Side-chain changes in a minibinder against Giardia cyclin

Our target was a cyclin from Giardia intestinalis, or possibly one domain of it. The site was mostly helical, taking in a stretch near the start of the chain and a longer one at its end, and it mixed hydrophobic side chains with acidic ones.

The target sequence was: MAVDKNTLVAVHYILSDLLRIPINKKLFVRRIGQVAAAATCHENELILAIILLLRALQSNAHITEKNIYYQYFVAITLANSYLYDAQLSLSQWAQSCWVTVEPSKIFGAQLLFLSDVDWDLCVSEADYMEIALCIDLLCEVYA

We began with this 63-residue minibinder: MKKIEDMTAEELLAMIEEIEDALSKLKAILEANGGPGAAERTPIYQMIQRLLAEYRRGYAERN

Predicted starting complex, target first:
Amino acid sequence: MAVDKNTLVAVHYILSDLLRIPINKKLFVRRIGQVAAAATCHENELILAIILLLRALQSNAHITEKNIYYQYFVAITLANSYLYDAQLSLSQWAQSCWVTVEPSKIFGAQLLFLSDVDWDLCVSEADYMEIALCIDLLCEVYA
Amino acid sequence: MKKIEDMTAEELLAMIEEIEDALSKLKAILEANGGPGAAERTPIYQMIQRLLAEYRRGYAERN
């Protein structure tokens, strides 16, 4: 099921507020929307990716206005690997990306991200529900 | 999203009730894991509190 535009706007709001980064809304929705459509992402991948990104930031990961799109993309790829047995290949992820990127560069970014989260992709039901509730609310606000 | 300035008092009140309900649910989860006061220390709870404050101000201006 394709991710709804309102869900992407809600994710943008959450990331902008919690990271304290001025993220361009139109650009975020376009780029992450492209990835989500091409990879057939679900809301739970987007939610897990938020949690992983916040965890990486707590470990002093360098996340900026310029690299936030790519960092969130990398987080989505890792969330997909955690959630599903039949995960997408690095080549498939490269094809979904809004920039031309070699699969080997995505792999390198994944390794750096994993180092930032101490190789722990486990997310508690409580942490997941915190974000899920916020997305549900923000989607209602934008309905 | 409809801007707060363009919303009627009835629309604002309905949104306030939705946000209050979401905060109550979120607080229950956070306190279950972190004890009393945990929600108020949590950045995402604080984010929703800021959203609620904006809607409450809008409602107050109409009344």

Binder helix 1 ran along the target from A126 to V141, while helix 2 reached both that stretch and target Y13, I14 and D17. No measured affinities back what follows; the structures and outcomes were all predictions. A script chose each mutation in the binder, and each mutant was compared with the incumbent, the best design up to that point.

1. The first mutation was L51F, in helix 2, where the leucine only grazed target Y13, L137, L138 and V141. Predicted binding was sharply reduced. The mutant could not be placed on the target with confidence. The light contacts might have suggested spare room, but a rigid aromatic ring was probably too large, or the wrong shape, for the space.

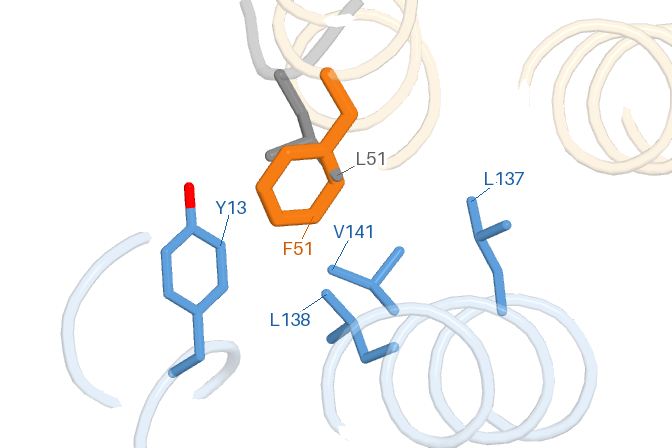
L51F is shown with target Y13, L137, L138 and V141, with the old side chain gray, the new one orange and the target's residues blue, as in all close-ups. Here and below, any dashes link polar atoms that lie close in one sampled model; the text counts only contacts that most of the models share.

2. M47I changed a helix 2 methionine that lay against target Y13, I14 and D17. This mutant came out far behind in the prediction, with no reliable binding arrangement. Isoleucine is hydrophobic too, but it branches next to the backbone, so the site may have needed methionine's reach and flexibility.

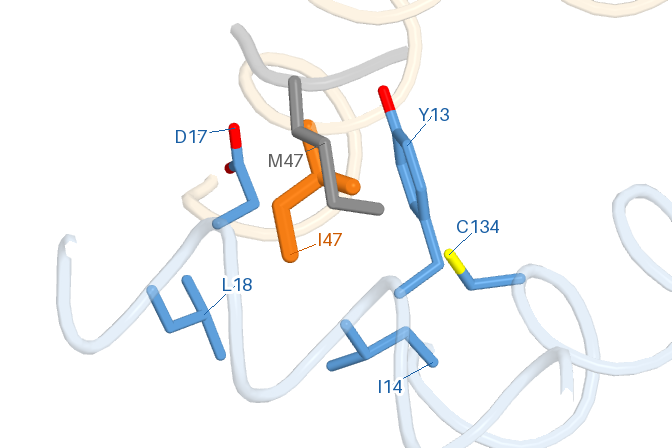
M47I is shown with target Y13, I14, D17, L18 and C134.

3. One residue along, I48S replaced an isoleucine resting on target C134 and L137. The mutation was predicted to be severely damaging, and the position of the binder became uncertain. A small, polar serine would presumably have left that hydrophobic patch poorly covered.

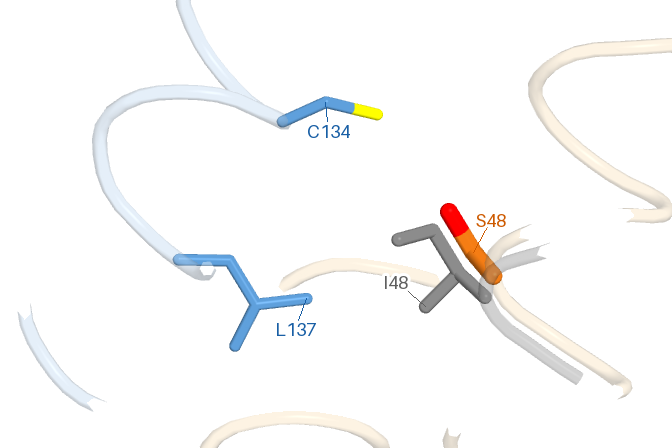
I48S is shown beside target C134 and L137.

4. I44A shortened a helix 2 isoleucine that touched target I131 and C134. Predicted binding was greatly improved, and this mutant became the incumbent. The alanine sat against target E130, and binder M47 gained a contact with target C134. Removing bulk may have let the helix settle more snugly, and alanine also suits helices well.

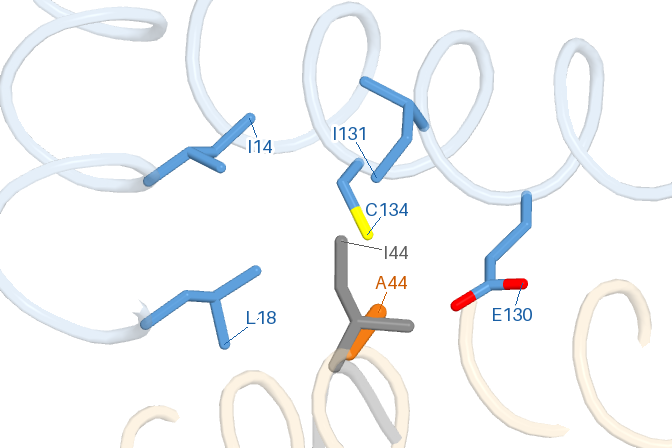
I44A is shown with target I14, L18, E130, I131 and C134.

5. On the I44A background, Y55L replaced a tyrosine farther along helix 2 that leaned on target V141. The mutant was expected to be a much weaker binder, and no trustworthy complex emerged. Leucine kept the hydrophobic character, but perhaps lacked the reach and broad face of the ring.

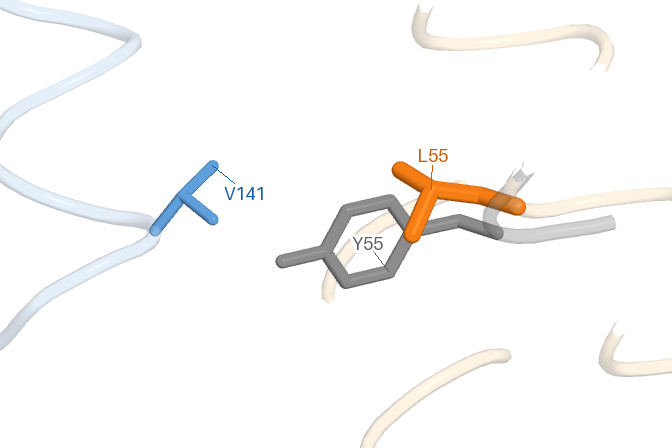
Y55L is shown next to target V141.

6. In helix 1, I19V trimmed one carbon from an isoleucine in contact with target L137. That modest change was predicted to be highly damaging. Valine still met L137, but elsewhere binder L30 lost its contact with target E130. The exact shape at position 19 may have set how the helix lay, although the contacts did not fully explain so large a penalty.

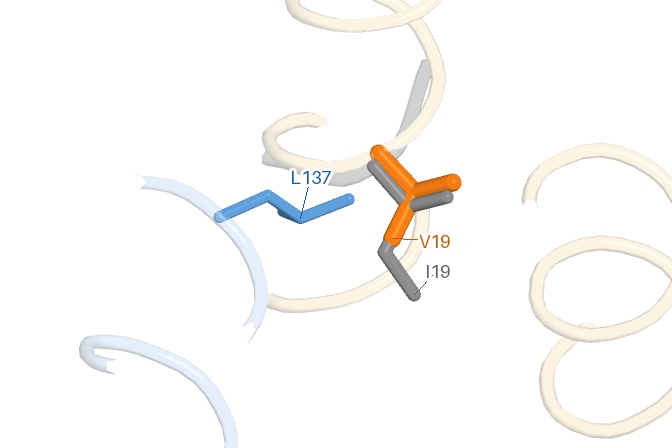
I19V is shown against target L137.

7. M47N returned to the methionine, which in the incumbent touched target Y13, I14, D17, L18 and C134. Predicted binding was greatly reduced, and the prediction gave no dependable placement. Asparagine is shorter and polar, and its amide was probably a poor match for this largely hydrophobic pocket.

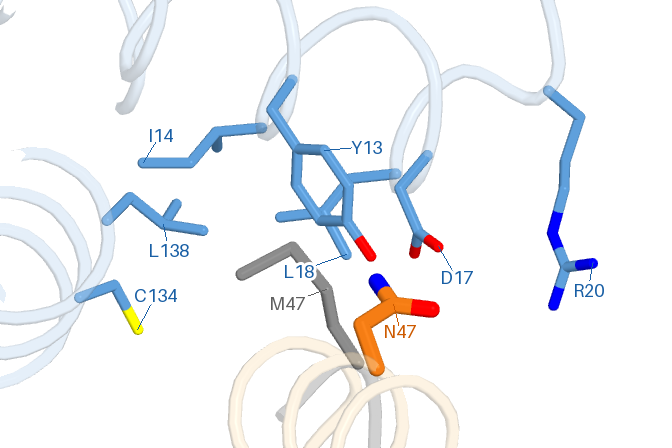
M47N, laid onto the earlier design's pose, is shown with target Y13, I14, D17, L18, R20, C134 and L138.

8. M47K put lysine in place of the same methionine, which bridged the target's Y13 to L18 stretch and C134. It came out far behind in the prediction, again without a credible complex. Lysine is long and flexible, but burying its charge would be costly, even with target D17 nearby. Taken with isoleucine and asparagine, this suggested that the pocket needed a chain both unbranched and nonpolar.

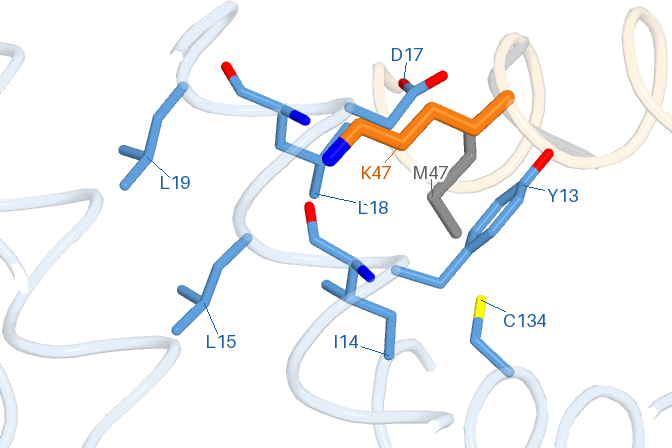
M47K, laid onto the earlier design's pose, is shown with target Y13, I14, L15, D17, L18, L19 and C134.

9. N33Y enlarged an asparagine at the end of helix 1 that touched target A126. The mutant was expected to be a far weaker binder. Tyrosine kept the A126 contact and added a hydrogen bond to target E125, but binder L30 came away from target E130. The ring may have nudged the helix out of place, at a cost that an exposed hydrogen bond could not repay.

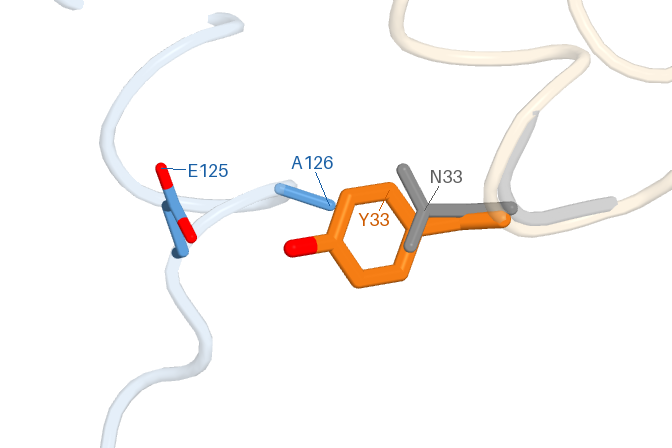
N33Y is shown with target E125 and A126.

10. I19L exchanged the helix 1 isoleucine on target L137 for its isomer. Predicted binding was drastically reduced, and how the mutant would sit was left unresolved. Valine had kept the branching while losing length, and leucine kept the size while moving the branch, so the position seemed to require both features of isoleucine.

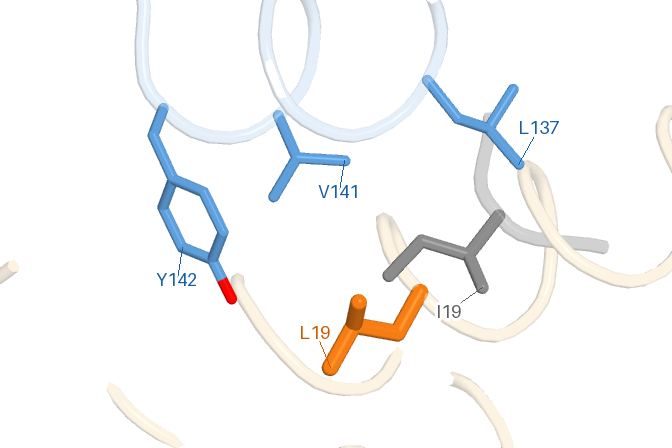
I19L is shown with target L137, V141 and Y142.

11. E54D shortened a helix 2 glutamate that merely brushed target Y13. Predicted binding was essentially unchanged, and the incumbent stayed. Aspartate made no persistent contact with the target. With the charge preserved and so little contact to lose, this peripheral position probably had little at stake.

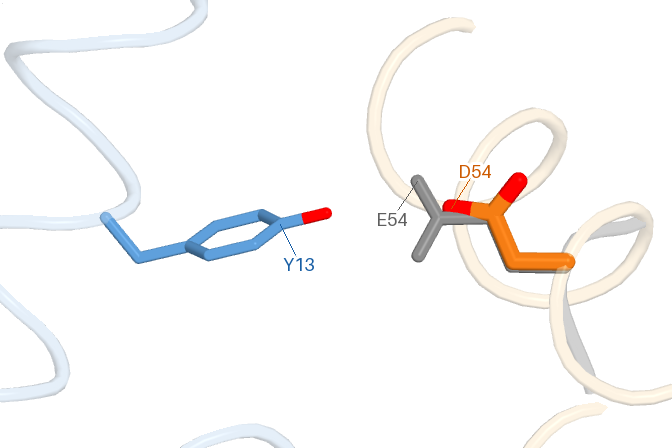
E54D is shown near target Y13.

12. At the binder's N-terminal loop, M1F replaced a methionine lying against target Y142. The mutant came out behind in the prediction. Phenylalanine also touched Y142, so the contacts offered no clear explanation, and pairing two aromatic rings brought no predicted benefit.

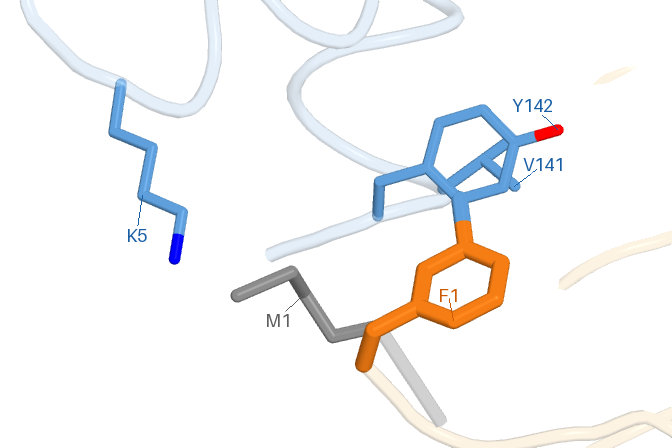
M1F is shown with target K5, V141 and Y142.

13. T42S removed a methyl group from a threonine in the loop before helix 2, which only just reached target E130. The change was predicted to be advantageous, and I44A+T42S became the incumbent. Serine formed a hydrogen bond with E130. Both residues carry a hydroxyl, but the unbranched serine may have been freer to point it at the carboxylate.

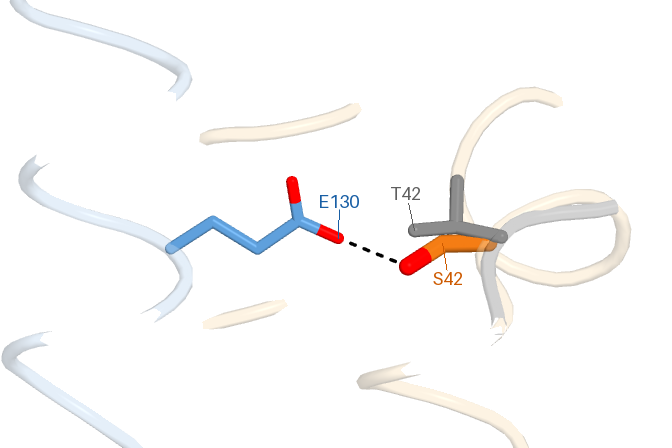
T42S is shown beside target E130.

14. M1F came up again, now on I44A+T42S, where the methionine still touched target Y142. Predicted binding was reduced once more. The ring kept the Y142 contact, and the cause remained unclear, but agreement across the two backgrounds argued against phenylalanine here.

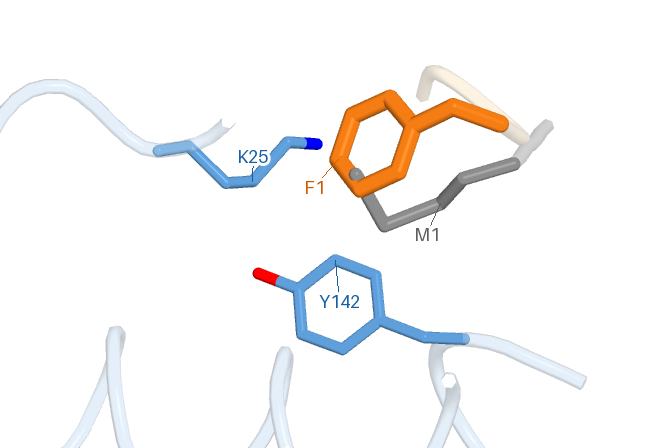
M1F is shown with target K25 and Y142.

15. L26A cut back a helix 1 leucine that lay along target E130. This mutant was expected to be a weaker binder. The binder moved on the target, leaving the alanine in faint contact with target L137. Binder I19 slid from target L137 to V141, and binder M15 lost V141. Several changes looked helpful: binder K25 formed a salt bridge with target E140, binder E18 moved away from that like charge, and the backbone of binder M1 made a hydrogen bond to the target's own K25. These apparently did not make up for losing the leucine, which probably held helix 1 in register.

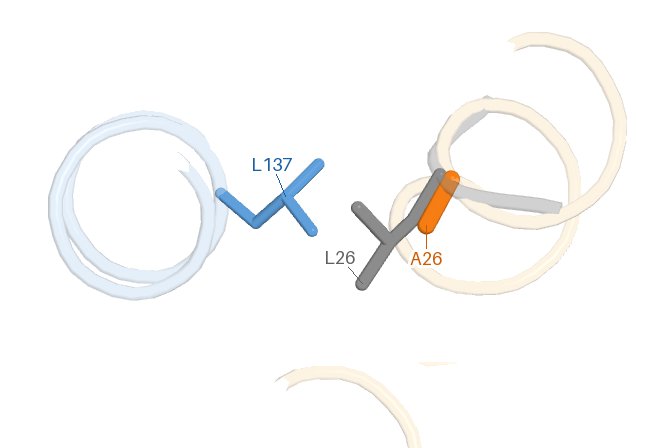
L26A is shown with target L137, with the old binder laid onto the new pose.

16. M1G removed the side chain of the N-terminal methionine that rested on target Y142. Predicted binding was improved, and the mutation was kept. Glycine made backbone-to-backbone hydrogen bonds with target Y142 and A143. Shedding the side chain plausibly let the two chain ends approach each other, which would also fit the poorer showing of bulky phenylalanine.

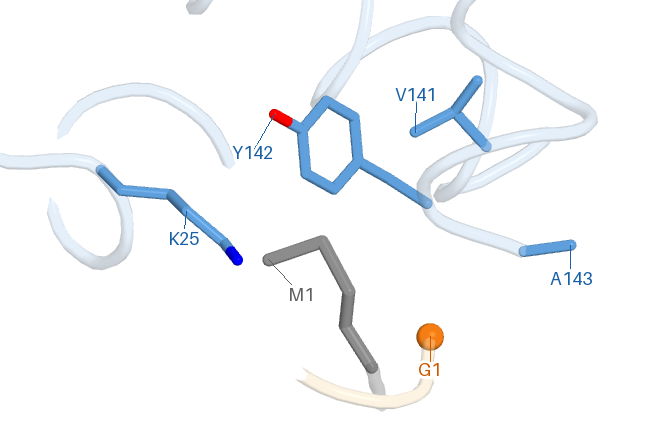
M1G is shown with target K25, V141, Y142 and A143.

The best design overall was M1G+T42S+I44A. It came out far ahead of the starting design in the prediction, with a confidently modelled interface.

Its sequence was: GKKIEDMTAEELLAMIEEIEDALSKLKAILEANGGPGAAERSPAYQMIQRLLAEYRRGYAERN

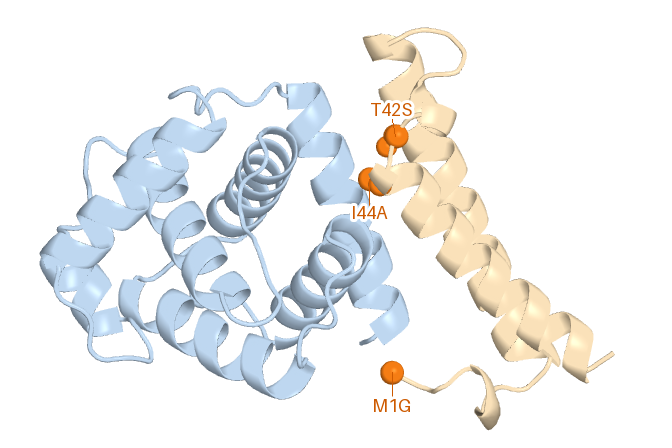
The whole final complex is shown with the target pale blue, the binder pale orange and the side chains that differ from the start as orange spheres.

So what did this target want from a binder? The predictions favored a closely fitted hydrophobic core. On helix 2, that meant a long, unbranched, nonpolar M47 between target Y13, I14, L18 and C134, a hydrophobic I48 on target C134 and L137, and an aromatic Y55 on target V141. On helix 1, it meant isoleucine at 19 against target L137 and the bulk of L26 along target E130. Binder M15, A22, I29 and L30 added packing, and binder R50 formed a salt bridge with target D17, but none of these was varied.

Around that core, the predictions favored small residues: alanine at binder position 44, serine at 42 to hydrogen bond with target E130, and glycine at 1 to meet the backbone at target Y142 and A143. Position 54 tolerated either acidic residue. The changes to avoid were aromatic rings at 1, 33 and 51, polar residues at 47 and 48, alanine at 26, and seemingly conservative hydrophobic swaps at 19, 47 and 55. A new hydrogen bond or salt bridge did not improve predicted binding when existing packing was lost along with it.